# Designing a helical minibinder for alanine–glyoxylate transaminase

The starting design is an 85-residue minibinder that lays its second and third helices against alanine–glyoxylate transaminase from Teladorsagia circumcincta. All structures and binding effects described here are computed, and none has been tested by experiment.

Target sequence: MSDSREGLQYLFKTKSNYTFAVSGTGHAGMECALVNLLERGDVFLVVEIGIWGKRAADLGSRMGATVHTVTAPHGQAVEKEAIEEALAKYKPAVLFVCHGESSTGVQQPLDGLGEACARHGTLLLVDTVASIGGAEFRMDEWGVDCVYAATQKVLNAPPGLAPISFSDKAV

Starting design: QHFFDREFRRVRSLFDFLRDRADFSLLSLAASILNAIAELLKKAKKKGDDDFSDEDEKKLKFYFRMFMKMYRWFMDELEEEEERQ

Predicted structure:
């Protein structure tokens, strides 16, 4: 497990010591992330561009969070300005973004979101299940507080695992 | 360190309660957390009390907290399901 951690740190471009894998699919990664980051009554904001955002919203609601979504027309990413407006309006504990939405083929830009979340006291959670390995991702540099993936989408990893990492701020 | 050994026994007992009641996805998550705790406790025993770092302690607290949050979420859902029946 400790040798695998170094590989996962490289995958996510993080030095986080809270980097590990759970058994299961990307949904297990989502469960692990949300159960850790959310408390009952927290405000949870979801950038909803497809089915993974809908599932995150549903799961957060089942955990007792007050859930809000930010959407865009089908097949489009949500503009950064709309996300920042929602951060200011709802003051969420956690913002969820799916980096690559396989159900629509949309990639959600993450430029500046880490900084925006930090300004609003919000933890940034990114689903990289469809994007990791194919799109650049840099957890520490981009200010991401929690990230997960799935090993069936990562060529060099055993199947049936969901890699996950938490920033020091998130723990 | 004796505190963490006692807490580990506690969460193992809670895991036994889950075993017959939770679905496979939740059990897999719970098992993954228990394995991470066990690995850290093994490392801590090899290092001795004086070498148990603040960082090792933070990791253990993080994993124990994660297990308990998952367990509470499961129990909340179980109670809701039973009330509907």
């Amino acid at each position: 497990m400790s040798d695998s951690r170094e590989g996962l740190q490289y995958l996510f471009k993080t030095k986080s010591n809270y980097t590990f894998a759970v058994s299961g699919t990307g949904h297990a990664g989502m469960e692990c992330a949300l159960v850790n980051l959310l408390e009952r009554g927290d405000v949870f904001l979801v950038v909803e561009i497809g089915i993974w955002g809908k599932r995150a919203a549903d799961l957060g609601s089942r955990m007792g969070a007050t859930v809000h979504t930010v959407t865009a027309p089908h097949g489009q990413a949500v503009e950064k300005e709309a996300i920042e407006e929602a951060l200011a309006k709802y003051k969420p504990a956690v913002l969820f973004v799916c980096h690559g939405e396989s159900s629509t083929g949309v990639q959600q830009p993450l430029d500046g979101l880490g900084e925006a979340c930090a300004r609003h006291g919000t933890l940034l959670l990114v689903d990289t299940v469809a994007s990791i390995g194919g799109a650049e991702f840099r957890m520490d540099e981009w200010g991401v507080d929690c990230v997960y993936a799935a090993t069936q989408k990562v060529l060099n990893a055993p199947p049936g695992l969901a890699p996950i990492s938490f920033s020091d701020k998130a723990v | 360190q004796h505190f963490f050994d006692r807490e580990f026994r506690r969460v193992r007992s809670l895991f036994d309660f889950l075993r017959d009641r939770a679905d496979f996805s939740l059990l897999s998550l719970a098992a993954s957390i228990l394995n991470a705790i066990a690995e850290l406790l093994k490392k801590a025993k090899k290092k001795g009390d004086d070498d148990f770092s603040d960082e090792d302690e933070k990791k253990l607290k993080f994993y124990f907290r994660m297990f308990m949050k998952m367990y509470r979420w499961f129990m909340d859902e179980l109670e809701e399901e039973e009330e509907r029946q």

From helix 2, binder S28, L29 and S32 meet the target around strand residues V22 and S23 and helical C32, while binder S25 hydrogen-bonds to target E31. Helix 3 runs from the target's N17–Y18 loop, past strand residue F20, to helical V35, N36 and R62.

Each trial modifies the parent sequence, meaning the best design so far, and is judged against it.

## Trial 1

On binder helix 3, F62 nestles among target Y18, F20, N36, F166 and V171, and Y63 rests on target F20. What does F62L/Y63D do?

Prediction: The pair is strongly deleterious and is dropped. No reliable bound arrangement emerges, so new contacts cannot be assigned. Shrinking one aromatic side chain and turning its neighbor into a charged one probably suits this largely nonpolar patch poorly.

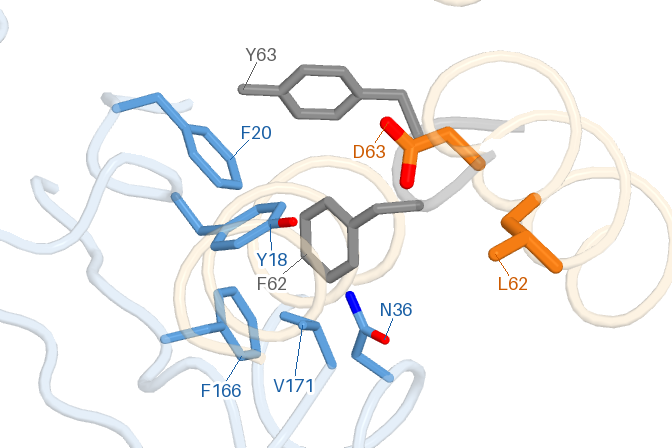
F62L/Y63D overlaid on the parent's pose near target Y18, F20 and F166, with old side chains in gray, new ones in orange and target residues in blue. The close-ups each come from a single predicted structure, whose polar contacts are dashed; some don't hold up in repeat predictions, and the text doesn't count them.

## Trial 2

Binder K59, on helix 3, lies against target N17 and Y18, near the positive charge of target R5. How does K59W/F62I, which also revisits the aromatic patch, fare?

Prediction: The variant is expected to bind much worse, and the parent stays. Its placement on the target is uncertain. Tryptophan may be awkward beside the loop, or β-branched isoleucine may fail to fill the space the phenyl ring leaves.

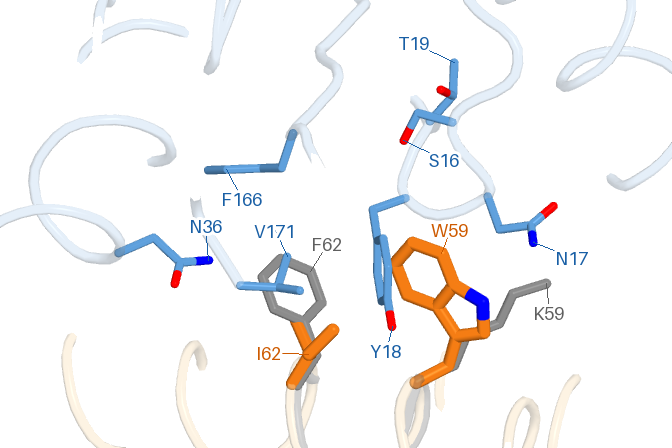
K59W/F62I superimposed on the parent's pose, beside target N17, Y18 and F166.

## Trial 3

Further along helix 3, binder M66 touches target F20 and N36, and binder W73 covers target E31, V35, L59 and M63. What follows from F62W/M66D/W73Y?

Prediction: These replacements are highly deleterious together and are discarded. The model finds no convincing pose. Crowding at binder position 62, a carboxylate against target F20 and a smaller ring at binder position 73 are all possible causes.

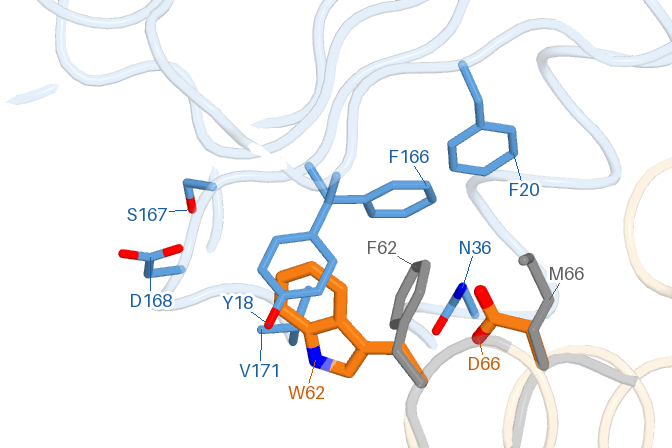
F62W and M66D placed on the parent's pose, near target Y18, F20, N36 and F166.

## Trial 4

Binder L29, on helix 2, contacts target V22 and C32. On helix 3, binder K58 only grazes target Y18, as binder M70 does target V35. What is the effect of L29I/K58D/M70L?

Prediction: The combination is beneficial and becomes the parent sequence. Binder I29 keeps target C32 and trades V22 for A28 and E31. Binder L70 settles onto target V35, while D58 remains marginal. Elsewhere, binder M66 reaches target F166 and binder E80 pairs with target R40, though binder K69 loses a hydrogen bond to the target's V35 backbone. A closer nonpolar fit may explain the gain, but no single replacement can be credited.

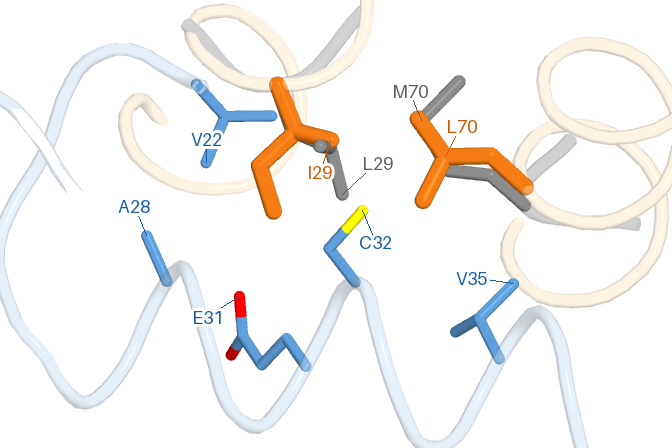
L29I and M70L with target V22, A28, E31, C32 and V35.

## Trial 5

Binder K59 still sits on target N17 and Y18, close to target R5. What happens with K59R alone?

Prediction: Arginine is predicted to bind better and is carried forward. It keeps the loop contacts, adds a hydrogen bond to the backbone of target N17 and lies against target R5. Its long side chain and flat guanidinium group appear to offer enough to outweigh both the nearby like charge and the loss of a salt bridge between binder D76 and target R40.

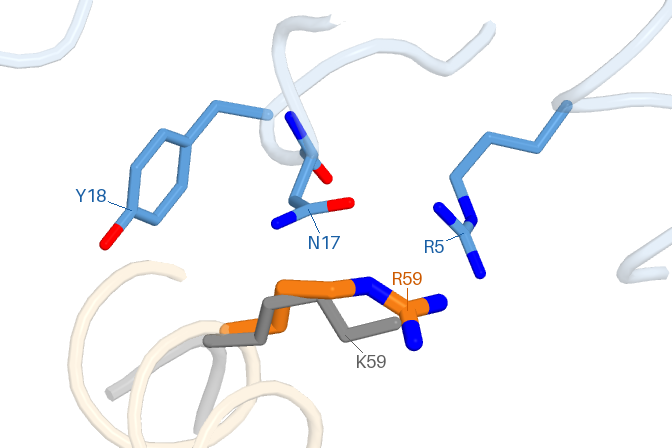
K59R beside target R5, N17 and Y18.

## Trial 6

Binder R59 now engages target R5, N17 and Y18, whereas binder R72, also on helix 3, has no lasting target contact. How does R59S/R72E compare?

Prediction: Modeled binding is far worse, so both arginines stay. Binder S59 only brushes target N17 and Y18 and lacks the backbone hydrogen bond, and E72 finds no partner. Serine is probably too short to hold the loop, although the charge reversal at binder position 72 could also contribute.

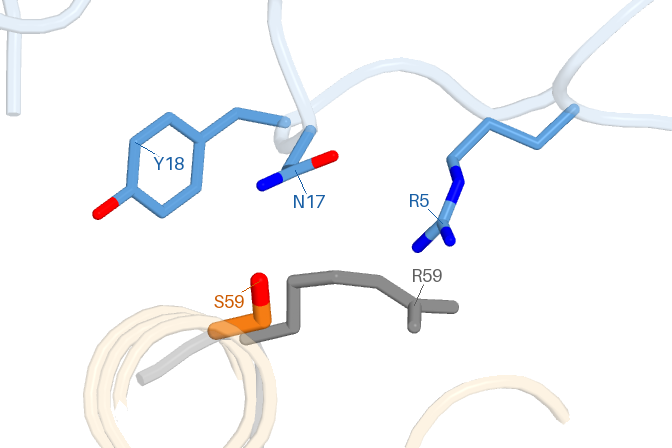
R59S with target R5, N17 and Y18.

## Trial 7

Binder S25, on helix 2, hydrogen-bonds to target E31, and binder Y63 leans on target F20. What comes of S25N/Y63W?

Prediction: This pair is strongly deleterious and is not kept. Binder N25 loses the hydrogen bond and scarcely meets target H27 and E31. Binder W63 makes only glancing contact with target F20, and binder R59 slips off target Y18. Both larger side chains seem to fit less closely than those they replace.

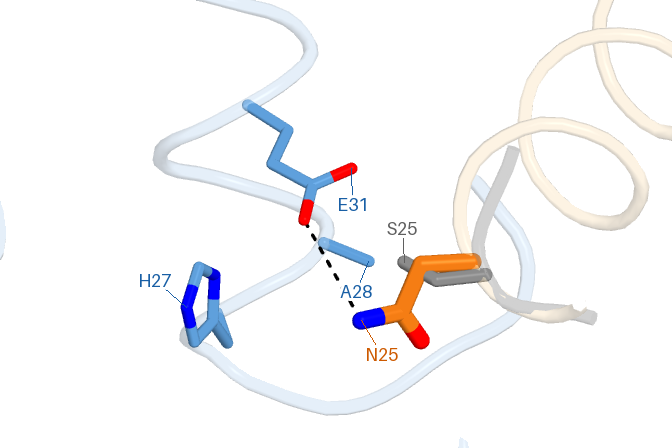
S25N near target H27, A28 and E31.

## Trial 8

Binder R59 holds the target's N17–Y18 loop, F62 occupies the patch around target F20 and F166, and R72 has no steady partner. What does R59L/F62Y/R72Q do?

Prediction: The variant is expected to bind much worse, leaving the parent in place. No dependable pose is obtained. Leucine cannot supply arginine's side-chain hydrogen bond, and tyrosine brings a hydroxyl into mostly nonpolar surroundings, so either might be responsible.

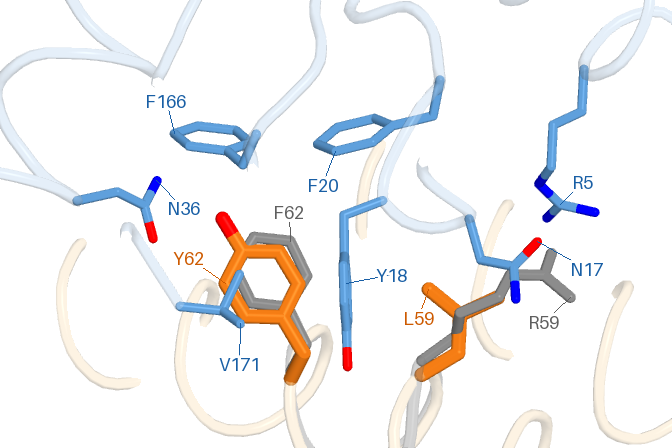
R59L and F62Y among target R5, N17, Y18, F20 and F166.

## Trial 9

On helix 2, binder L26 skims target E31, and binder I29 contacts target A28 and C32. On helix 3, binder E55 rests against target N17. What is the effect of L26I/I29M/E55I?

Prediction: The set is deleterious and is left behind. Binder I26 has no persistent contact, M29 touches target E31 and C32 but not A28, and I55 stays on target N17. Flexible methionine may fit less snugly, and isoleucine may be a poor neighbor for polar asparagine. The contacts do not settle the cause, especially as binder S32 gains a hydrogen bond to target S23.

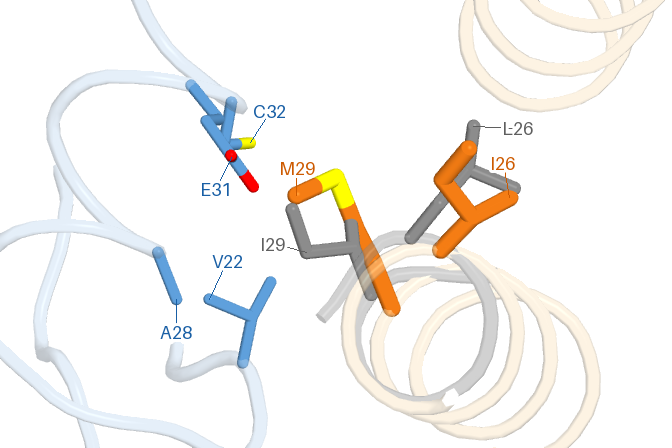
I29M and L26I facing target V22, A28, E31 and C32.

## Trial 10

Binder Y63 lies on target F20, and binder E77, late in helix 3, forms a salt bridge with target R62. How does Y63F/E77R fare?

Prediction: This variant is predicted to bind better and takes over as the parent sequence. Binder F63 keeps the contact with target F20. Binder R77 forms a salt bridge with target E31, despite the like charge of target R62 nearby. Binder W73 gains a hydrogen bond to target E31 and contact with target R62, binder I29 reaches target V22, and binder F62 lets go of target N36. The richer network around target E31 may account for the gain, as may the less polar ring beside target F20.

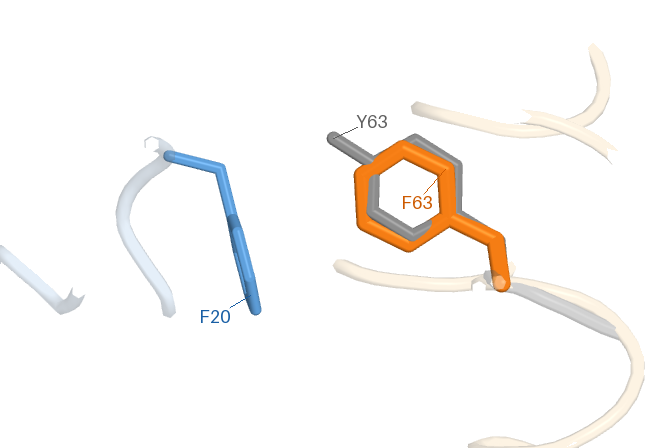
Y63F next to target F20.

## Trial 11

Binder F62 contacts target Y18, F20, F166 and V171, while binder E80, on helix 3, just reaches target R62. What follows from F62L/E80M?

Prediction: The pair is deleterious, and the parent is retained. Binder L62 keeps target Y18 and V171 but loses F20 and F166, and M80 makes no regular contact. Leucine appears too small to span the aromatic patch. The setback is milder than in trial 1, but both the accompanying replacement and the parent differ.

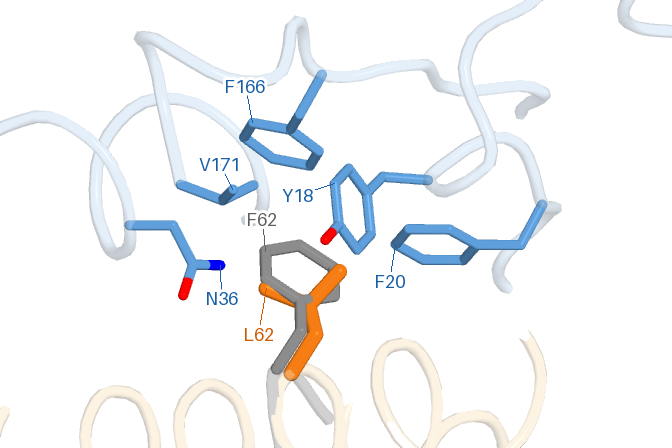
F62L among target Y18, F20, N36, F166 and V171.

## Trial 12

Binder E55 touches target N17 and shares a backbone hydrogen bond with it, and binder D58 sits at the fringe of target Y18. What does E55D/D58S change?

Prediction: The effect is neutral, and the parent is unchanged. Binder D55 preserves both interactions with target N17, S58 moves against target Y18, and binder R59 adds a hydrogen bond to the target's T19 backbone. This edge seems to tolerate small polar side chains, though the extra contacts bring no evident advantage.

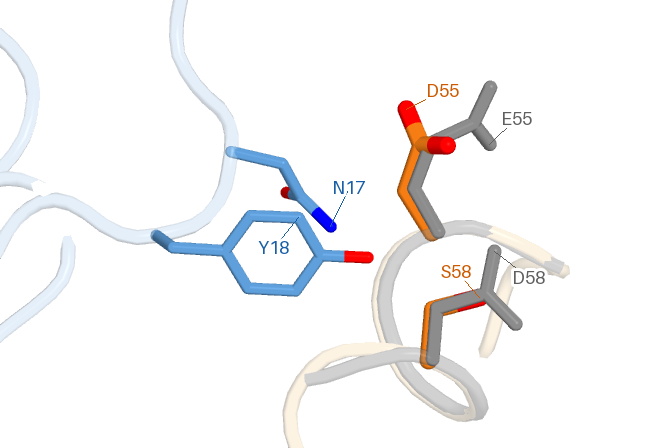
E55D/D58S beside target N17 and Y18.

## Trial 13

Binder S32, on helix 2, touches target V22 and hydrogen-bonds to the target's S23 backbone. Binder K69, on helix 3, lies along target N36, hydrogen-bonds to its backbone and forms a salt bridge with target E39. What happens with S32Q/K69L?

Prediction: Expected binding is far worse, and the pair is rejected. The binder has no well-defined placement. Glutamine may be too long for the space beside the target strand, and leucine can make neither of lysine's polar interactions.

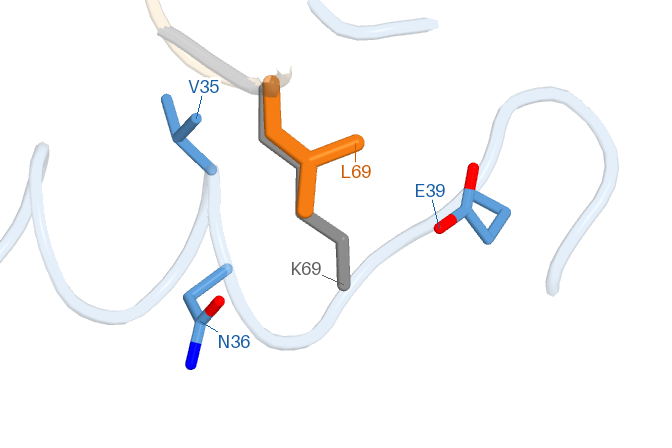
K69L overlaid on the parent's pose, near target V35, N36 and E39.

## Trial 14

On helix 2, binder S25 hydrogen-bonds to target E31, and binder S28 sits against target S23. How does S25T/S28G compare?

Prediction: The pair is beneficial and joins the parent sequence. Binder T25 gives up the hydrogen bond and rests on target A28, while G28 hardly meets target S23. Threonine's methyl group may suit the small nonpolar alanine, and glycine may relieve crowding, but the contacts alone do not clearly explain the gain.

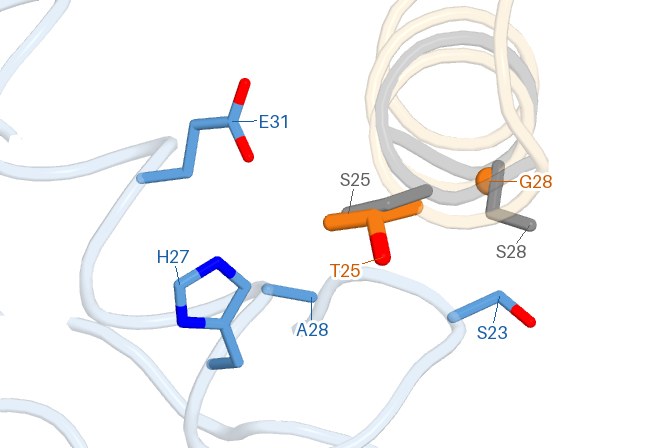
S25T/S28G near target S23, H27, A28 and E31.

## Trial 15

Binder F63 contacts target F20. Binder W73 hydrogen-bonds to target E31 and covers target V35, R62 and M63. What is the effect of F63D/W73M?

Prediction: The variant is predicted to bind worse and is not adopted. Binder D63 has no stable target contact. Binder M73 touches target E31, V35 and M63 but loses the hydrogen bond and the contact with target R62. Aspartate is probably a poor partner for a phenyl ring, and methionine lacks both the breadth and the NH group of tryptophan.

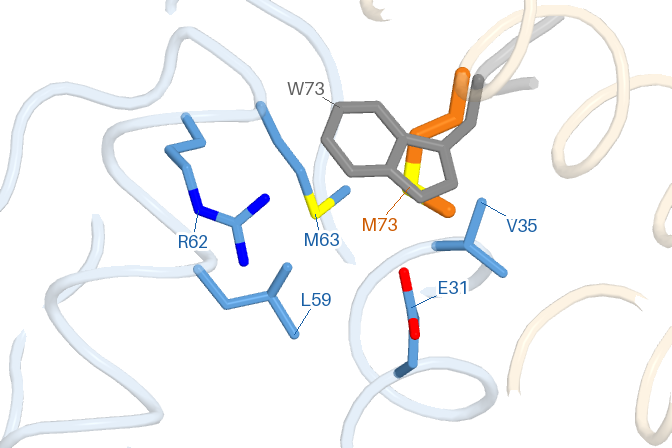
W73M with target E31, V35, L59, R62 and M63.

## The resulting design

The best design comes from trial 14 and carries S25T/S28G/L29I/K58D/K59R/Y63F/M70L/E77R. It is predicted to bind far better than the starting design, with a confidently modeled interface.

Final design: QHFFDREFRRVRSLFDFLRDRADFTLLGIAASILNAIAELLKKAKKKGDDDFSDEDEDRLKFFFRMFMKLYRWFMDRLEEEEERQ

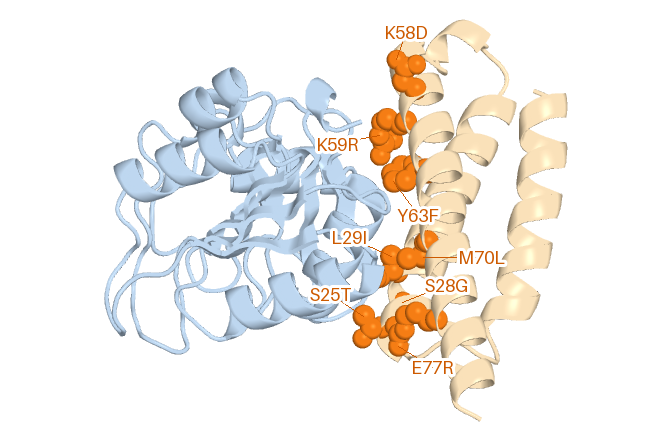
The whole final complex, with the target in pale blue, the binder in pale orange and side chains that differ from the start as orange spheres.

## What this target wants from a binder

The predictions favor a nonpolar center on binder helix 3: F62 spanning target Y18, F20, F166 and V171, F63 and M66 against target F20, and L70 on target V35. On helix 2, they favor I29 against target V22, A28, E31 and C32, flanked by small residues at binder positions 25, 28 and 32.

Around this center, they favor long side chains that can hydrogen-bond. Binder R59 holds the target's N17 backbone, K69 engages target N36 and E39, and W73 and R77 converge on target E31. A nearby like charge appears acceptable when the side chain has another partner, and binder positions 55 and 58 tolerate small polar residues.

Variants fare worse in the models when they replace binder F62, put aspartate at binder position 63 or 66, enlarge binder position 32, or remove the hydrogen-bonding groups of binder R59, K69 or W73. Only K59R is tested alone, so the other preferences are inferences from combined replacements.